# Nanobody variants against a Staphylococcus auricularis DUF1798 protein

The starting design is a nanobody set against helices of a DUF1798 domain-containing protein from Staphylococcus auricularis.

Target: MIETLDQLLALLTTMSQTYERAKKEGDFDFFEVVQPFAEKVDQTLDQFKTFNKEVVRLPYMNQTKFDLLIENMKALSVECHFQRTSRKLFTEKLKATHYDLNYIKRNEL

Starting binder: QVQLQESGGGLVQAGGSLRLSCAASGSIISLNVVGWYRQAPGKQREFVAISAVGQTIYAGSVKGRFTISRDNAKNTVYLQMNSLEPEDTAVYYCNVAKFIDQYWGQGTQVTVSA

Numbering is sequential along each chain, not an antibody scheme. Nothing here is measured: structures are computed, and each effect is judged from the predicted interface.

The binder's CDR1 lays L31 against target D6, and V33 against target T13 and Q17. In CDR2, A52, V53 and Q55 meet target T14, A10 and F37, respectively. In CDR3, F99 rests on target L94, K95 and H98, its backbone hydrogen-bonding to target T13 and S16, while A97 and Q102 engage target Q17. Framework R45 and F47 reach target K24 and R21.

Each variant is compared with the incumbent, the best design so far.

## 1. F to W at position 99

This variant models F to W at position 99, which appears to impair binding. The phenyl ring lies against target L94, K95 and H98, but tryptophan yields no reliable placement. Its larger indole may not fit there.

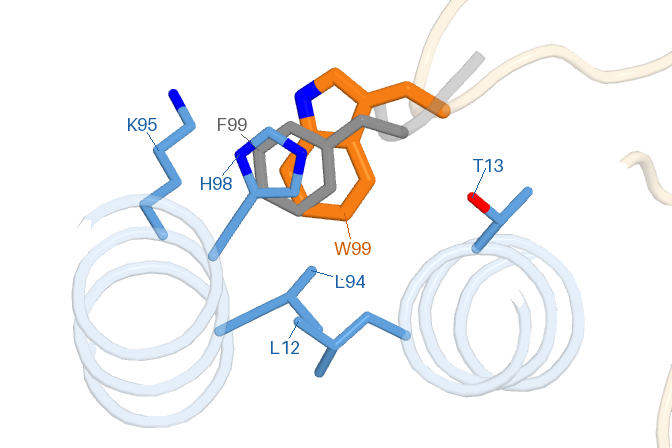
F to W at position 99 near target L94, K95 and H98, with the old side chain gray, the new orange and target residues blue. The close-ups each come from a single predicted structure, whose polar contacts are dashed; only those that persist from model to model count as bonds in the text.

## 2. N to F at position 32, I to L at position 50

Together, N to F at position 32 and I to L at position 50 are expected to strengthen the complex greatly. Position 32 makes no lasting contact before or after, while CDR2's L50 newly reaches target R21. Binder L31, Q55 and I57 gain target A10, T14 and F28, respectively. Neither change can be credited alone; both enter the incumbent.

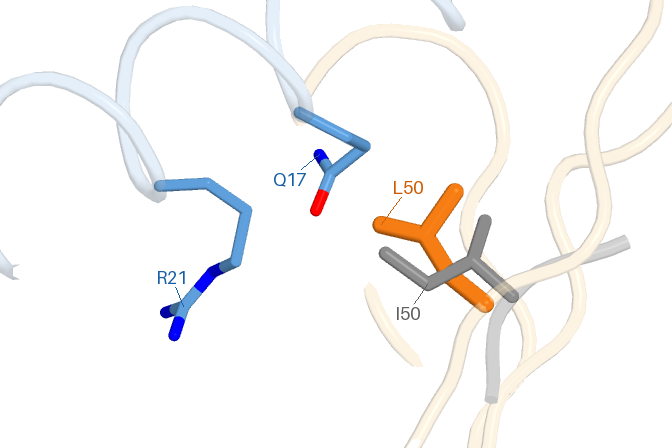
I to L at position 50, with target Q17 and R21.

## 3. F to N at position 99

When F to N at position 99 is introduced, predicted binding weakens sharply. No dependable pose emerges. A small polar amide probably cannot replace the ring against target L94, K95 and H98.

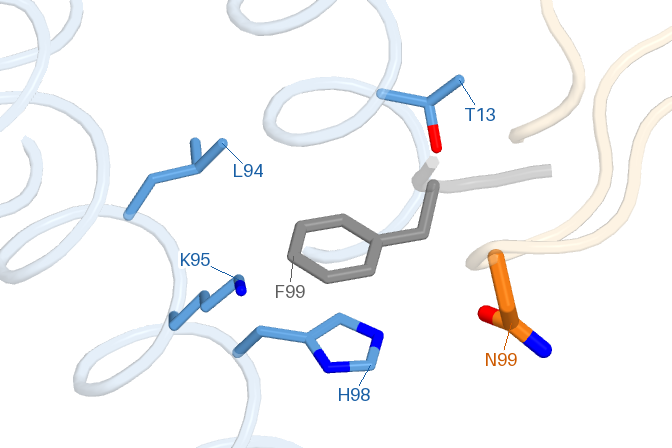
F to N at position 99, overlaid on the earlier pose, with target T13, L94, K95 and H98.

## 4. G to F at position 54

Bearing G to F at position 54, the binder is predicted to bind much less strongly. This CDR2 glycine only grazes target L11, F37 and K40. Phenylalanine engages target L11 and K40, but binder V53 loses target L11 and its backbone hydrogen bond to target T14, which binder Q55 also leaves. Despite gains elsewhere, the ring seems to unseat its neighbors.

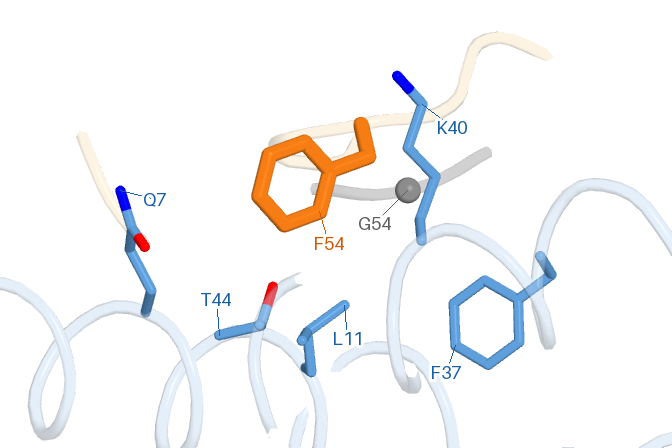
G to F at position 54, with target L11, F37 and K40.

## 5. G to D at position 54

Following G to D at position 54, the modeled complex is far less stable. Aspartate might have paired with target K40, yet the binder finds no convincing position. Perhaps the loop needs glycine's smallness or backbone freedom.

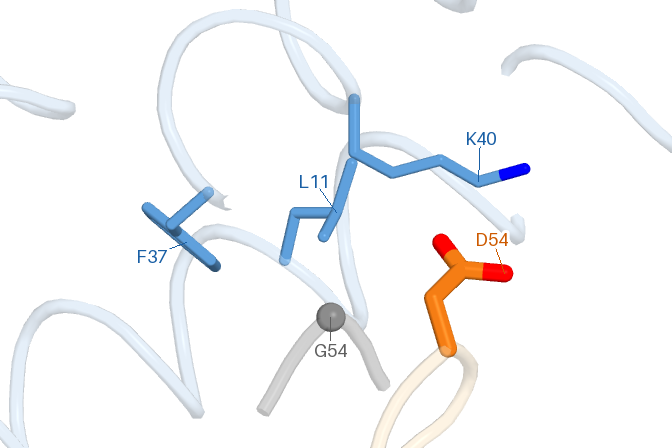
G to D at position 54, with target L11, F37 and K40.

## 6. Q to Y at position 55

Modeling Q to Y at position 55 suggests enhanced binding. Glutamine touches target T14 and F37 and hydrogen-bonds to target T18. Tyrosine instead lies against target A10, L11 and K40, hydrogen-bonding to T14 and the A10 backbone. The ring plausibly covers this largely nonpolar patch better.

The pose also shifts: binder G54 gains a backbone hydrogen bond to target K40, V33 trades target Q17 for A10, V53 reaches target Q7, and L31 and A52 lose target A10 and T14. This variant becomes the incumbent.

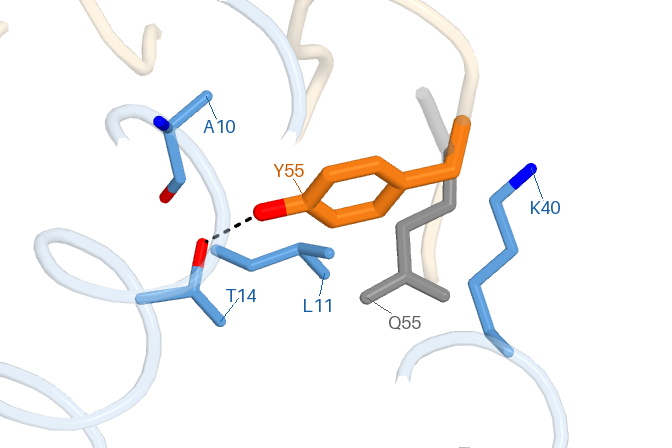
Q to Y at position 55, the old binder overlaid on the new pose, with target A10, L11, T14 and K40.

## 7. Y to F at position 55

The change Y to F at position 55 is expected to strengthen the complex. Removing the hydroxyl sacrifices tyrosine's hydrogen bonds, but the ring keeps target A10, L11 and K40 and now rests on T14. Those bonds may not have repaid the cost of stripping water from the hydroxyl. F55 is carried forward.

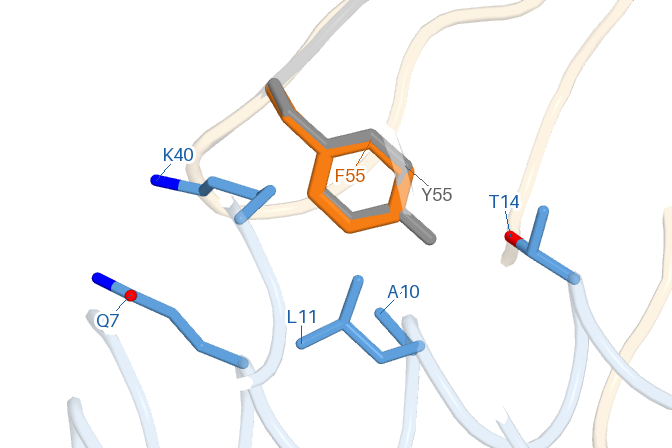
Y to F at position 55, with target A10, L11, T14 and K40.

## 8. F to I at position 99

With F to I at position 99, predicted binding is greatly weakened. Isoleucine is hydrophobic, yet gives no trustworthy pose. The site at target L94, K95 and H98 apparently needs a particular shape as well as nonpolar surface.

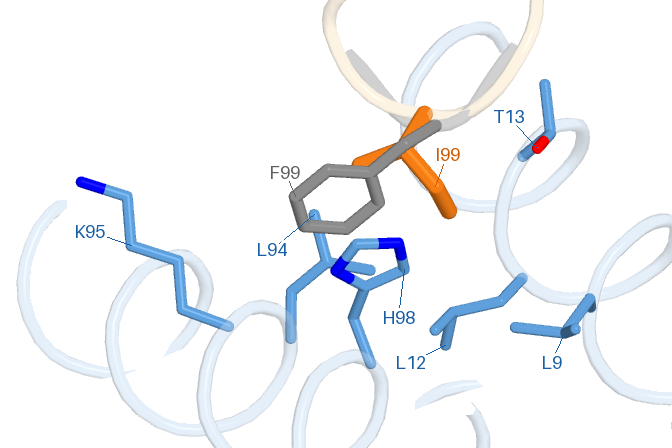
F to I at position 99, with target T13, L94, K95 and H98.

## 9. V to N at position 53

Carrying V to N at position 53, the binder is predicted to bind less strongly. Valine in CDR2 leans on target D6 and Q7; asparagine retains only Q7. Even polar residues have carbon surfaces, which valine may cover better.

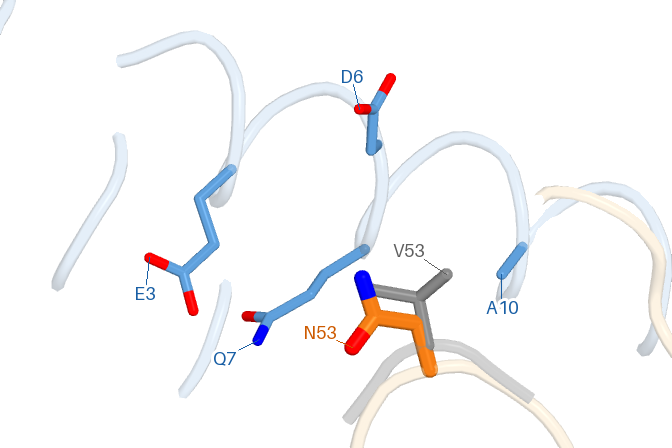
V to N at position 53, with target D6 and Q7.

## 10. L to F at position 31, I to L at position 57

After L to F at position 31 and I to L at position 57, the computed complex is less stable. F31 loses leucine's contact with target D6. In CDR2, I57 sits against target F37, whereas L57 merely brushes F37 and T14. Either loss could be responsible.

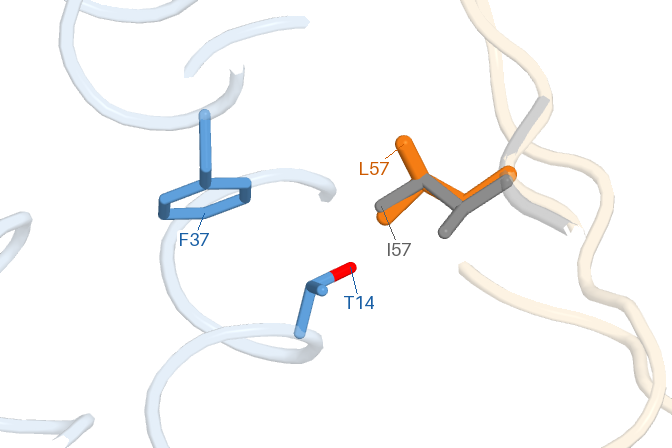
I to L at position 57, with target T14 and F37.

## 11. K to H at position 98

In the model, K to H at position 98 appears to leave binding essentially unaffected. Both CDR3 side chains only skim target T13, so their chemistry probably matters little. The incumbent keeps K98.

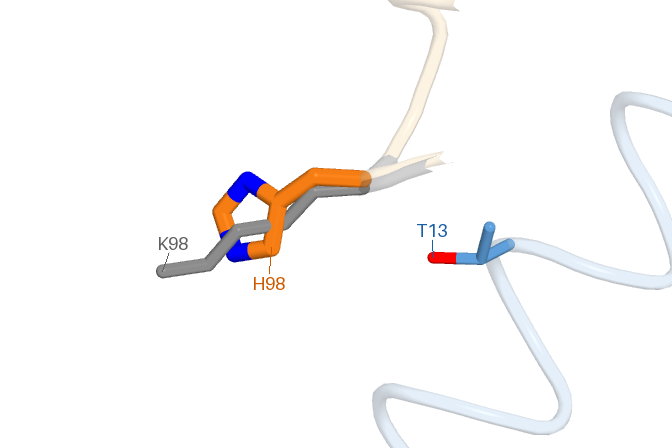
K to H at position 98, with target T13.

## 12. F to W at position 55, I to Q at position 100

Combined, F to W at position 55 and I to Q at position 100 are expected to weaken the complex severely. W55 leaves target A10, L11 and T14 for P36 and F37, keeping K40. CDR3's Q100 meets target L94, which isoleucine only grazes. Binder I57 loses target F37, and Q102 its hydrogen bond to target Q17. The indole may be too large, but the changes' effects cannot be separated.

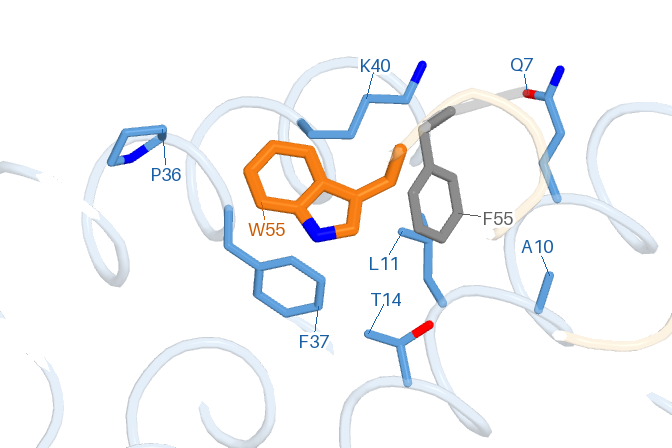
F to W at position 55, with target A10, L11, T14, P36, F37 and K40.

## 13. F to V at position 55

When F to V at position 55 enters the incumbent, predicted binding falls steeply. Valine keeps target L11 and K40 but loses A10 and T14, apparently too small to span the patch.

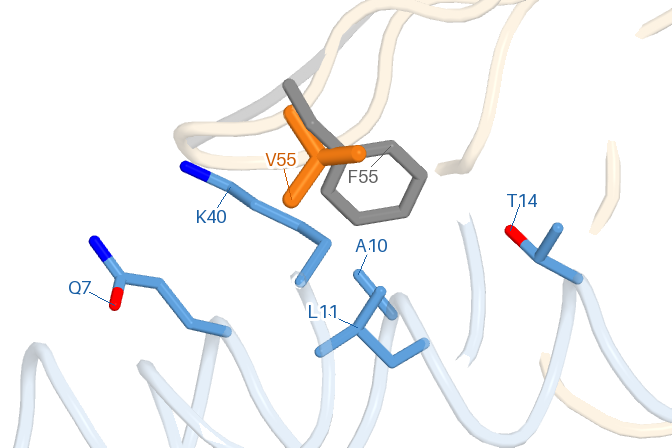
F to V at position 55, with target A10, L11, T14 and K40.

## 14. G to L at position 54

Bearing G to L at position 54, the binder has much lower predicted affinity. Leucine touches target Q7, but the backbone hydrogen bond to target K40 disappears. Binder F55 trades target A10 for F37, which binder I57 loses. The added side chain seems to disturb the loop's seating.

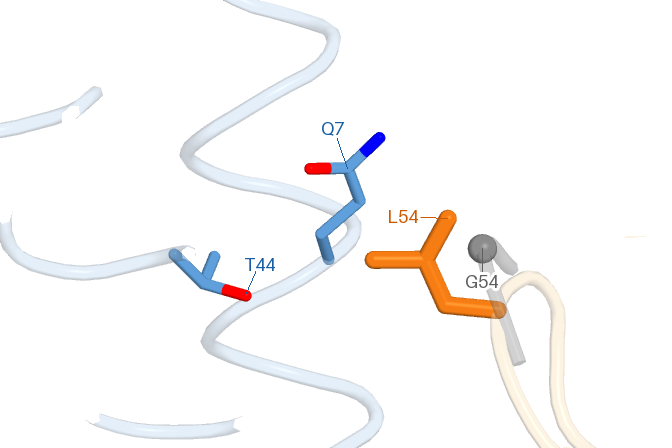
G to L at position 54, with target Q7 and T44.

## 15. G to Y at position 54

Following G to Y at position 54, the modeled complex is much less stable. Tyrosine reaches target E3, D6 and Q7 but forfeits the backbone bond to target K40. Binder V53 loses target Q7, and Q102 its bond to target Q17. The new contacts apparently cost more than they supply.

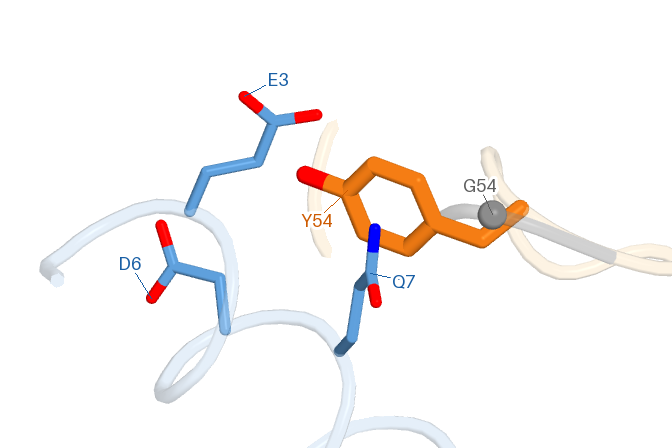
G to Y at position 54, with target E3, D6 and Q7.

## 16. V to M at position 33

Here the model has V to M at position 33, which appears to impair binding severely. Valine nestles against target A10 and T13; methionine leaves the pose uncertain. Its longer chain may lack room against the helix.

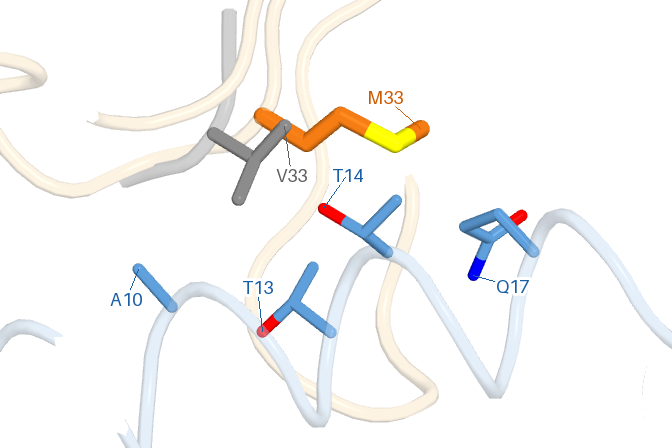
V to M at position 33, with target A10, T13, T14 and Q17.

## 17. F to V at positions 55 and 99

Making F to V at both positions 55 and 99 is expected to weaken the complex greatly. Without the rings that cover the patches around target L11 and L94, no credible pose appears. V55 alone already brings a large predicted loss, so V99's share is unknown.

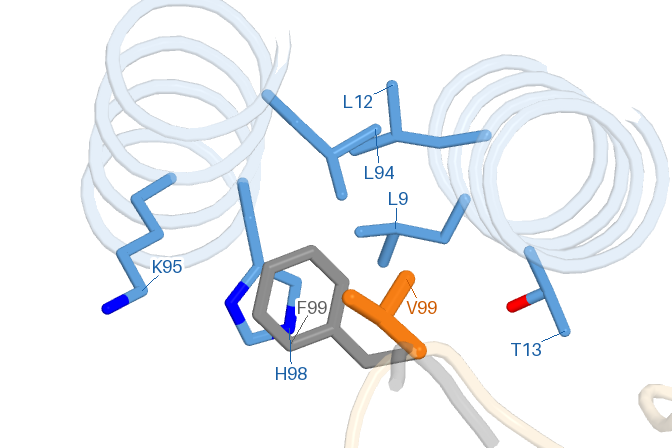
F to V at position 99, with target T13, L94, K95 and H98.

## 18. L to D at position 50, A to L at position 97

When L to D at position 50 and A to L at position 97 are introduced, predicted binding drops sharply. In the incumbent, L50 just brushes target T14 and A97 sits against target Q17. The variant cannot be placed reliably. A buried charge at 50, crowding at 97, or both could explain this.

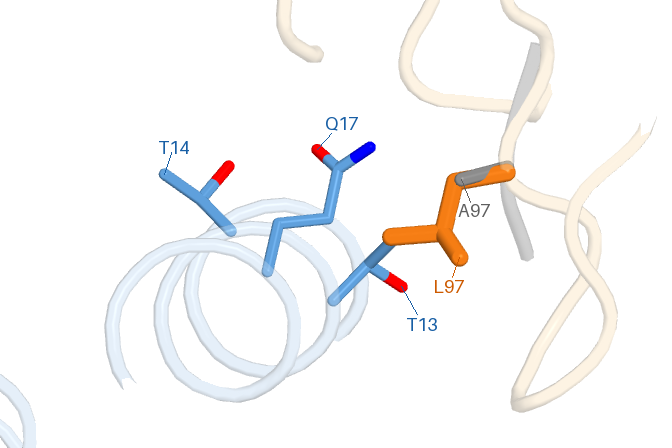
A to L at position 97, overlaid on the earlier pose, with target T13, T14 and Q17.

## 19. F to I at position 55

Carrying F to I at position 55, the binder is predicted to bind far less strongly. Like valine, isoleucine holds target L11 and K40 while losing A10 and T14. A branched chain seemingly lacks the flat ring's reach.

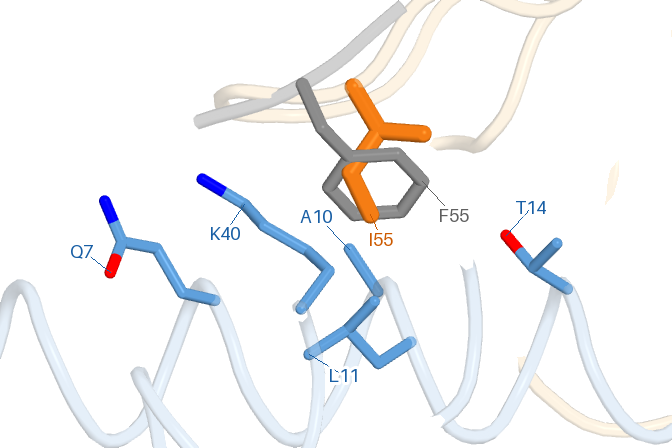
F to I at position 55, with target A10, L11, T14 and K40.

## What the target wants

The best design is variant 7, with F32, L50 and F55. It has a confidently modeled interface and is predicted to bind far better than the start.

Final binder: QVQLQESGGGLVQAGGSLRLSCAASGSIISLFVVGWYRQAPGKQREFVALSAVGFTIYAGSVKGRFTISRDNAKNTVYLQMNSLEPEDTAVYYCNVAKFIDQYWGQGTQVTVSA

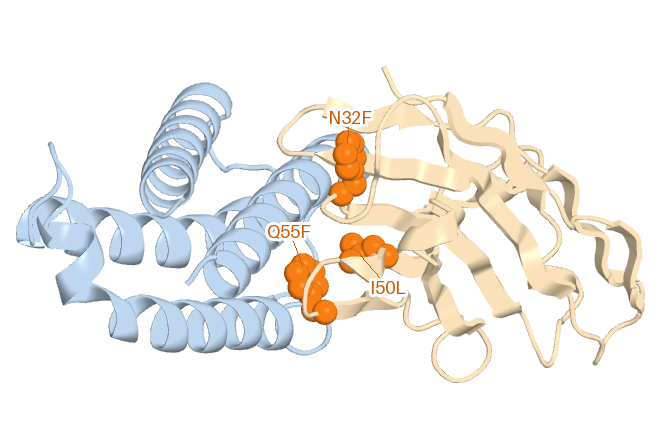
The final complex, target pale blue and binder pale orange, with side chains that differ from the start as orange spheres.

The predictions favor two phenylalanines on the binder: F55 across target A10, L11, T14 and K40, and F99 against target L94, K95 and H98. Tyrosine is the runner-up at 55; no replacement tried at 99 matches phenylalanine.

Around them, the models favor glycine at 54, its backbone bonded to target K40, and compact valines at 33 and 53. Binder L31, F47 and I57 cover target D6, R21 and F37, while N95 and Q102 hydrogen-bond to target Q17 beside the small A97. F32 and L50 are favored as a pair, though their final contacts do not explain why.

The predictions argue against branched side chains in place of either ring, tryptophan or asparagine at 99, extra length at 33, asparagine at 53, and every side chain tried at 54.